# Mutating a nanobody against an L,D-TPase catalytic domain-containing protein

The target was an L,D-TPase catalytic domain-containing protein, or possibly one domain of it.

Target sequence: MGSGATPRGVHVVRARFGAGLPPGAVLLGRKFSGEVFDAELGARFPERDWVLSRILWLGGMEPGRNLGGDVDSFRRFIYIHGTPDYEPMGTPASHGCIRMRNDAVIRLFDQVSVGTRVTITD

Starting nanobody, numbered sequentially along the chain like the target: EVQLVESGGGLVQPGRSLTLSCAASGFTVSTYYMGWYRQAPGKQRELVAAIYGVIIVTADSVKGRFTISRDNAKNSIYLQMNSLRPEDTALYYCAAYDFRTSSKEYWGQGTQVTVSS

Folding the sequences together gives this model.
Amino acid sequence: MGSGATPRGVHVVRARFGAGLPPGAVLLGRKFSGEVFDAELGARFPERDWVLSRILWLGGMEPGRNLGGDVDSFRRFIYIHGTPDYEPMGTPASHGCIRMRNDAVIRLFDQVSVGTRVTITD
Amino acid sequence: EVQLVESGGGLVQPGRSLTLSCAASGFTVSTYYMGWYRQAPGKQRELVAAIYGVIIVTADSVKGRFTISRDNAKNSIYLQMNSLRPEDTALYYCAAYDFRTSSKEYWGQGTQVTVSS
């Protein structure tokens, strides 16, 4: 929480959202908004932090590093999620989320379940 | 041309360790979604571990025992397999997915791992 940096270390997938949605589906409050992202929508809201396609909500497994208190990844809403293709990939988003291309996050989503170990490296 | 060449498979006793290697050519491993998959006879191919950017994913069945890693200087990924069990017996494949240009999947031919007394 301090710097808003992406938390490192061992995590698990605690929750998954967006199953079955089309690539680029806009998620708001972890629910499908009814919109699918396109260039016109992106241009209309150029400062908006887009959460697309899928969400993998991470929980930390390392007390004092990513679990508990103000470093707790789950309480910080640390997601792996889709983003528009023009965004820098693998770059920390505000509040430490991890952005992926939409087809990449969909592939990852289909290969994991709640409880799958996810490690965030330096 | 993209190529993936696995090596390091073999016959090992339960409880021992083995390291698989996947040498890549035609692309830079640091820019791809890459992973190790395995297929036992009569079963569907399953994810063992994947690496993409800073993200490493490890399947529940091997967590704590198997570790994927990437060596950019050798343009390779590895799978360190510790505490091997008979149920780890499978054909192990290296795979790479190009999300930036072709969206094409690339697969090696696989390397056999057999864990048996």
């Amino acid at each position: 929480m301090g710097s808003g940096a992406t938390p490192r270390g061992v995590h698990v997938v605690r929750a998954r959202f967006g199953a079955g949605l089309p690539p680029g589906a806009v998620l708001l409050g972890r629910k499908f908004s009814g919109e699918v992202f396109d260039a016109e929508l992106g241009a209309r809201f150029p400062e908006r932090d887009w959460v697309l396609s899928r969400i993998l909500w991470l929980g930390g497994m390392e007390p004092g590093r990513n679990l508990g208190g103000d470093v707790d990844s789950f309480r910080r809403f640390i997601y792996i999620h889709g983003t528009p293709d023009y965004e820098p990939m693998g770059t920390p988003a505000s509040h430490g989320c991890i952005r992926m291309r939409n087809d990449a996050v969909i592939r990852l989503f289909d290969q994991v379940s709640v409880g799958t170990r996810v490690t965030i490296t330096d | 041309e993209v190529q993936l060449v696995e090596s390091g498979g073999g016959l090992v006793q339960p409880g021992r360790s083995l390291t698989l290697s996947c040498a890549a050519s035609g692309f830079t491993v640091s820019t791809y979604y890459m992973g190790w998959y395995r297929q036992a006879p009569g079963k569907q191919r399953e994810l063992v571990a994947a690496i993409y950017g800073v993200i490493i994913v490890t399947a529940d069945s091997v967590k704590g025992r198997f570790t994927i890693s990437r060596d950019n200087a050798k343009n390779s990924i590895y799978l360190q397999m510790n505490s091997l069990r008979p149920e780890d017996t499978a054909l192990y494949y290296c795979a790479a997915y190009d999300f930036r240009t072709s969206s094409k999947e690339y697969w090696g031919q696989g390397t056999q791992v057999t864990v048996s007394s």

Nothing was measured in a laboratory: the structures were computed, and every effect was judged from the predicted interface.

Step 1. The predicted effect of I56W, in the binder's CDR2, was about neutral against the starting design. Tryptophan kept the backbone hydrogen bond to target T119, while its side chain lay against T119 instead of T121. Nearby binder residues gained contacts with target G90, P92 and V118 and lost one with M100. The backbone pairing probably mattered more than the extra bulk, and the starting design remained the current lead.

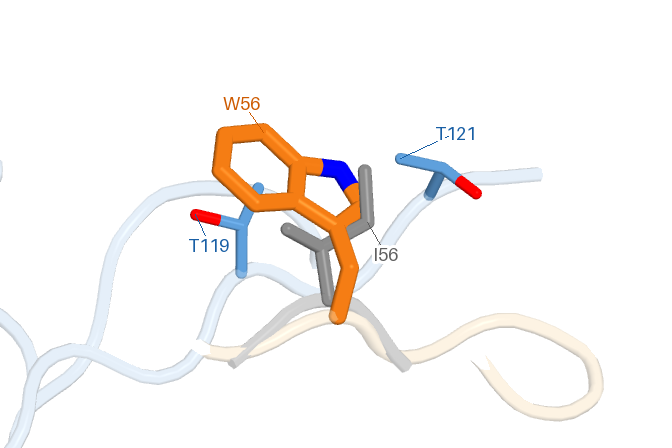
I56W is shown with the old side chain in gray, the new one in orange, and target T119 and T121 in blue. Only one of the repeated predictions is pictured each time, with dashes for its possible hydrogen bonds; the text follows the consensus of the predictions, so the two can differ.

Step 2. Carrying E105K in CDR3, the binder was predicted to attach far less firmly. Glutamate had formed a salt bridge with R107 on a target helix, and with lysine the binder could not be placed reliably. Setting one positive charge against another was a likely cause, and the mutation was dropped.

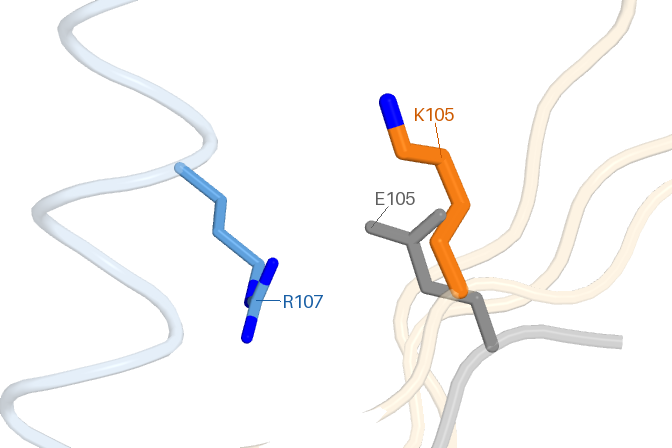
E105K is shown beside target R107.

Step 3. With V54L in CDR2, the modelled binder held the target about as firmly as before. Leucine lost valine's side-chain contact with target T121 but kept the backbone hydrogen bonds to it, which may be why little changed. The current lead stayed.

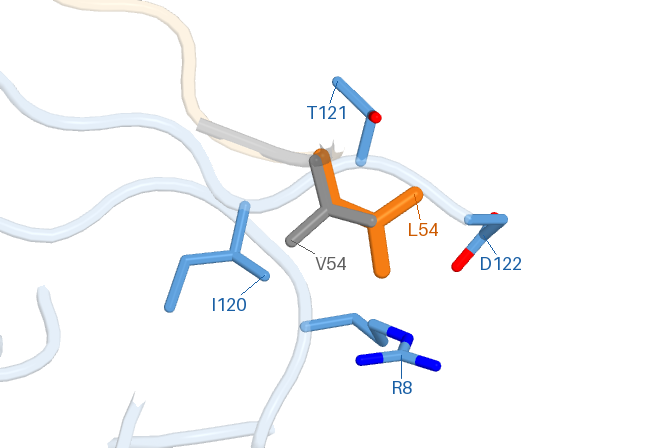
V54L is shown with target R8, I120, T121 and D122.

Step 4. The sequence containing E105T was predicted to bind more loosely and was set aside. Threonine still reached target R107, but through a hydrogen bond instead of a salt bridge. A neutral hydroxyl apparently could not replace a negative charge.

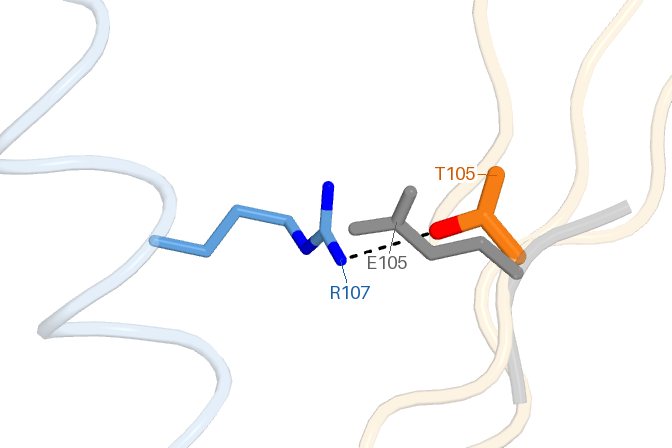
E105T is shown next to target R107.

Step 5. The computed effect of E105Y was a large reduction in binding, so it too was discarded. Where glutamate had paired with target R107, there was now no dependable arrangement to inspect. Tyrosine lacks the charge, as threonine does, and its bulk may have added to the cost.

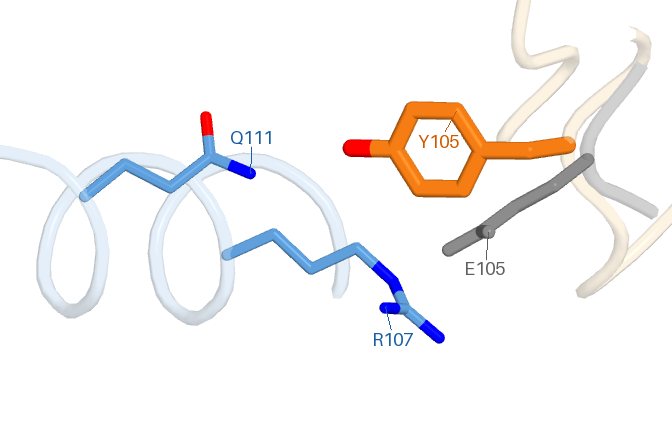
E105Y is shown with target R107 and Q111.

Step 6. Carrying S103R in CDR3, the binder was expected to attach more firmly, and this became the current lead. Serine had no consistent partner, whereas the longer arginine formed a salt bridge with D103 on the target helix. Binder V57 also gained contact with target V112. The new charge pair plausibly drove the gain, even though binder R100 now sat near the similarly charged target R101.

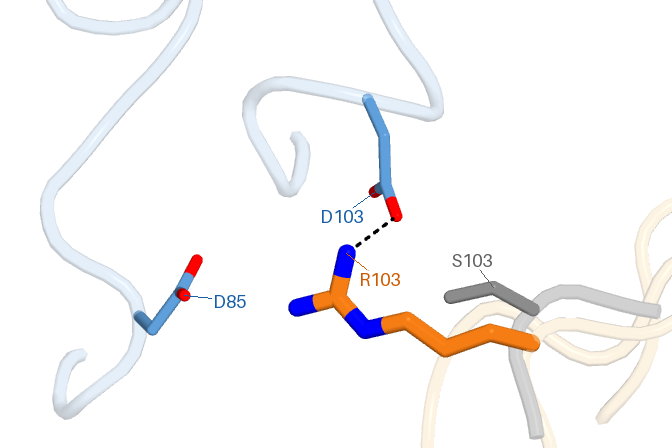
S103R is shown with target D85 and D103.

Step 7. With V54H, the binder's predicted hold was about as firm as that of the current lead, which stayed. Histidine kept the backbone bonds to target T121, added hydrogen bonds to the backbone of T121 and D122, and rested against D122. These additions at the end of the target chain may have been too exposed to water to count for much.

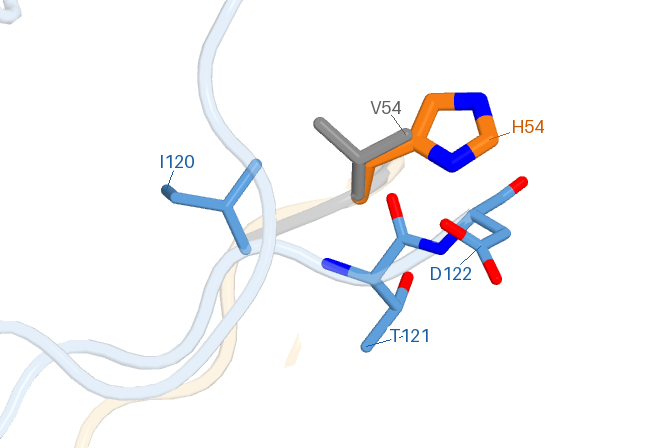
V54H is shown with target I120, T121 and D122.

Step 8. The sequence containing I56G bound more loosely in the prediction and was dropped. Glycine kept the backbone bond to target T119 but gave up isoleucine's packing against T119 and T121, and binder V54 lost a hydrogen bond to T121. Since tryptophan had been tolerated, this position seemed to need a side chain to cover the target strand or steady the pairing.

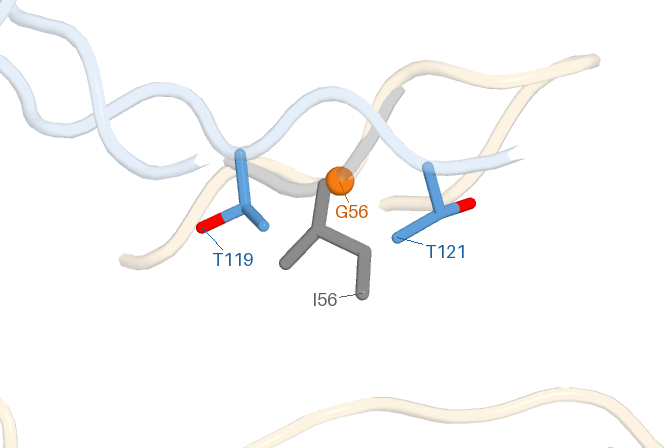
I56G is shown beside target T119 and T121.

Step 9. The predicted effect of F99E, in CDR3, was roughly neutral, leaving the current lead in place. Phenylalanine had lain against target D103, A104 and R107. Glutamate kept the A104 contact and formed a salt bridge with target R101, perhaps making up for the lost packing.

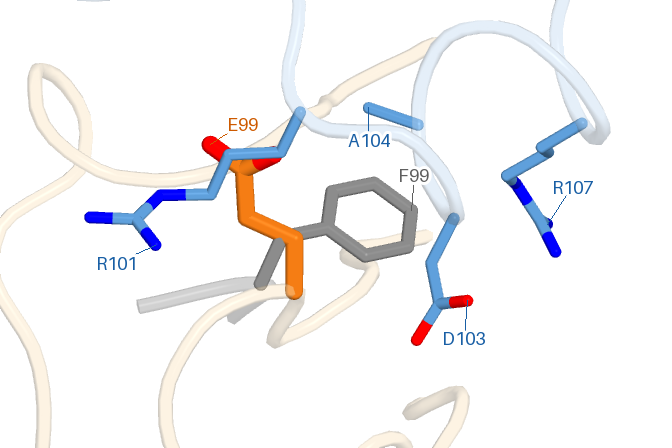
F99E is shown with target R101, D103, A104 and R107.

Step 10. Carrying E105R, the binder was predicted to attach far less firmly, and the mutation was rejected. No trustworthy complex emerged once the acidic partner of target R107 was replaced. As with lysine, repulsion was a likely contributor.

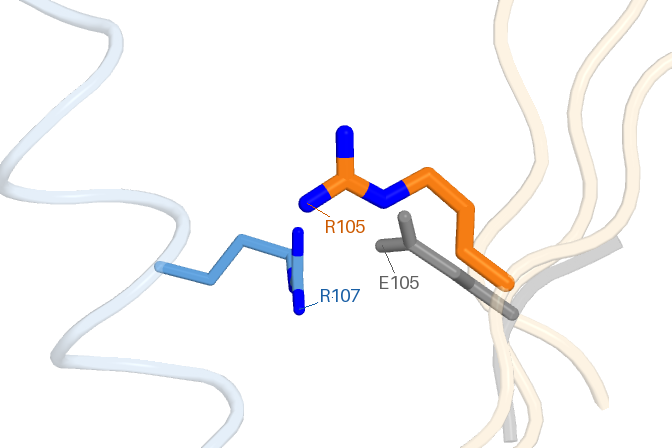
E105R is shown beside target R107.

Step 11. With F99W, the modelled binder held the target less firmly, so the current lead stood. Tryptophan leaned on the target's loop residue R101 instead of helix residues D103, A104 and R107, and binder Y52 lost contact with A104. The larger ring probably fitted poorly against the helix.

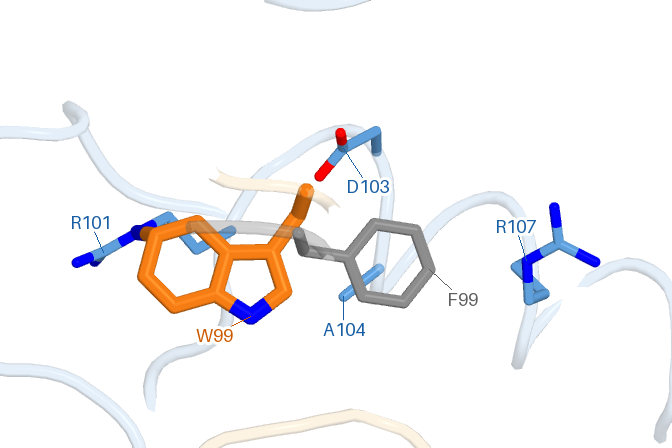
F99W is shown among target R101, D103, A104 and R107.

Step 12. The sequence containing I55V, in CDR2, bound with much the same predicted tightness and was not adopted. Isoleucine had touched the target's hydrophobic strand residues I80, I98 and M100, while the shorter valine reached only I80. The longer reach appeared dispensable.

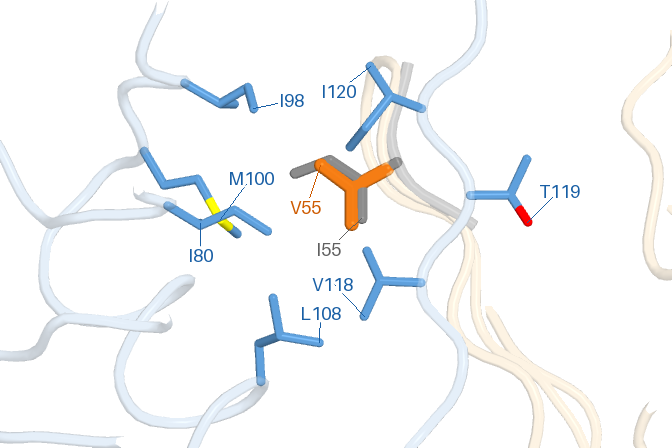
I55V is shown with target residues including I80, I98 and M100.

Step 13. The computed effect of R100Q, in CDR3, was about neutral, and the current lead was unchanged. Glutamate's uncharged relative removed a positive charge from beside target R101 and only grazed that residue. However, binder R103 now came close to R101, so the repulsion may simply have moved.

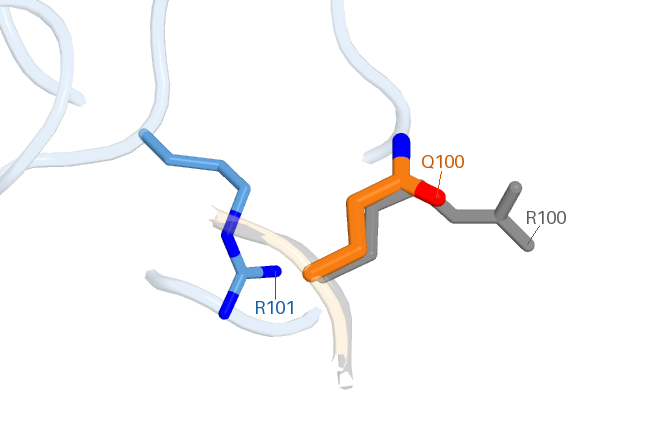
R100Q is shown next to target R101.

Step 14. Carrying F99V, the binder was predicted to attach more firmly, and the mutation joined S103R in the current lead. Of phenylalanine's target partners D103, A104 and R107, valine kept only A104 in this model, while binder R103 settled against D103. A compact hydrophobic group may suit this spot, given that tryptophan had hurt and glutamate had been neutral. The same R103 contact had appeared with glutamate, so it could not explain the gain alone.

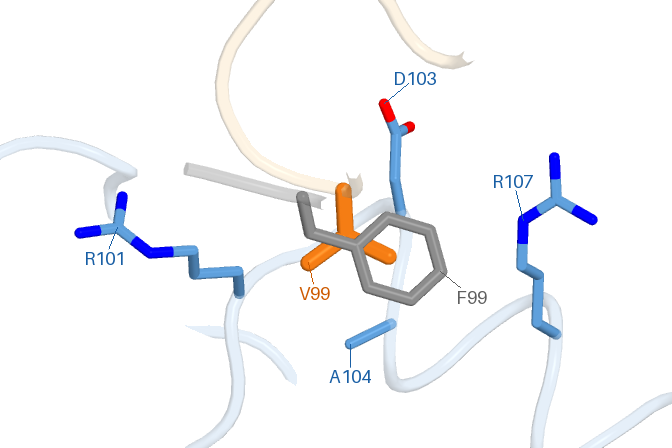
F99V is shown with target R101, D103, A104 and R107.

Step 15. With I55V, now added to S103R+F99V, the binder held the target more firmly in the prediction and became the current lead. Valine again kept target I80 and lost I98 and M100, so the contacts did not explain the improvement. Only F99V distinguished this from step 12, suggesting that the value of one mutation depended on the other.

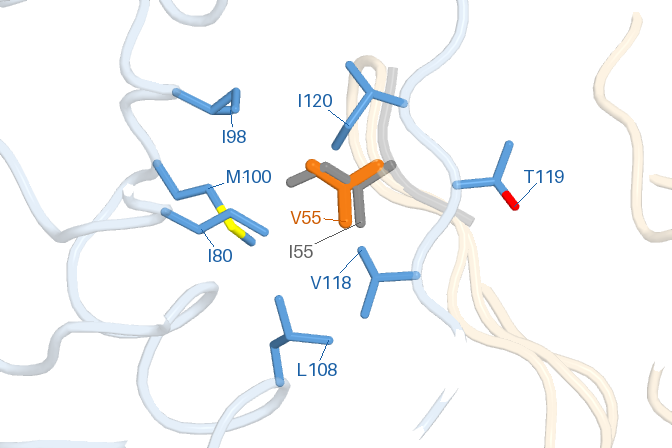
I55V is shown amid target residues including I80, I98, M100 and L108.

Step 16. The sequence containing Y52R, in CDR2, was predicted to bind far more loosely and was discarded. Tyrosine had covered target M89, M100 and A104, whereas the arginine variant's position on the target was uncertain. That nonpolar patch probably suited an aromatic ring much better than a charge.

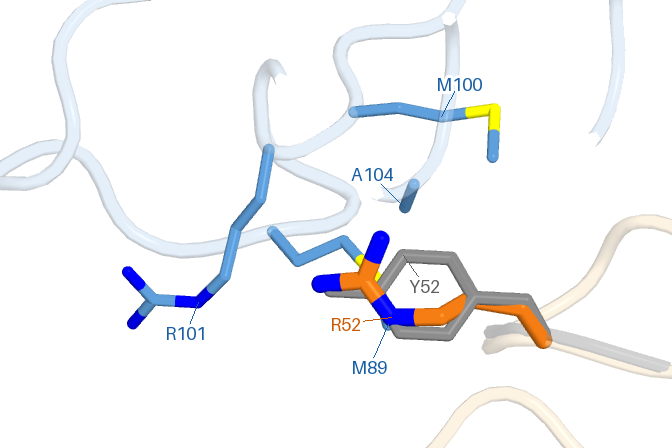
Y52R is shown laid onto the earlier design's pose, with target M89, M100, R101 and A104.

Step 17. The predicted effect of Y33W, in CDR1, was a large reduction in binding, and the current lead stayed. Tyrosine had nestled against target A104, R107, L108 and Q111, with a hydrogen bond to Q111. Tryptophan kept only R107 and L108, while binder V99 lost contact with target D103 and binder V55 gained one with target M100. Both the missing hydroxyl and the wider ring may have spoiled the fit along the helix.

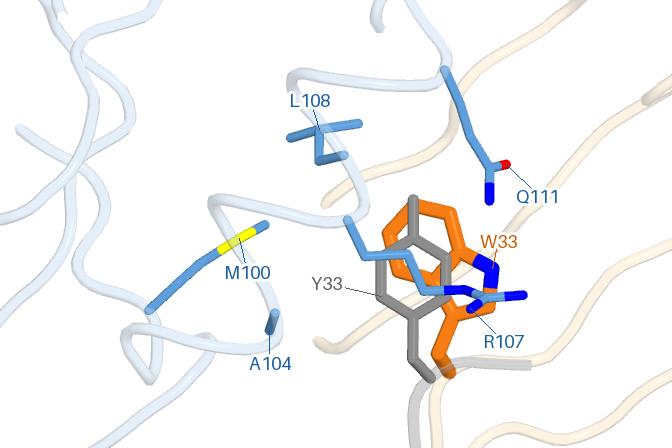
Y33W is shown with target M100, A104, R107, L108 and Q111.

The best design overall carried I55V+F99V+S103R. Its interface was modelled with confidence, and its predicted binding was far better than that of the starting nanobody.

Final sequence: EVQLVESGGGLVQPGRSLTLSCAASGFTVSTYYMGWYRQAPGKQRELVAAIYGVVIVTADSVKGRFTISRDNAKNSIYLQMNSLRPEDTALYYCAAYDVRTSRKEYWGQGTQVTVSS

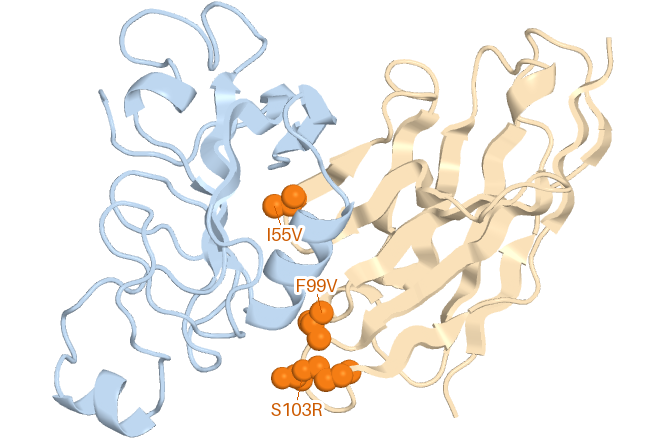
The whole final complex is shown with the target in pale blue, the binder in pale orange, and the side chains that differ from the start as orange spheres.

Taken together, the predictions favored a binder that matched the charges on the target helix, with binder E105 facing target R107 and binder R103 facing target D103. They also favored tyrosine at binder position 33 to bond with target Q111, tyrosine at 52 to cover the methionine-rich patch, and a compact valine at 99 against target A104.

Along the target strand and just beyond it, binder residues 54, 56 and 58 paired through their backbones with target T121, T119 and R117. Binder position 54 accepted valine, leucine or histidine, and 56 accepted isoleucine or tryptophan. At 55, facing target I80, valine was preferred only once 99 was also valine.

The predictions disfavored glycine at binder position 56, tryptophan at 33 or 99, arginine at 52, and every replacement tried for E105, especially the positive or bulky ones.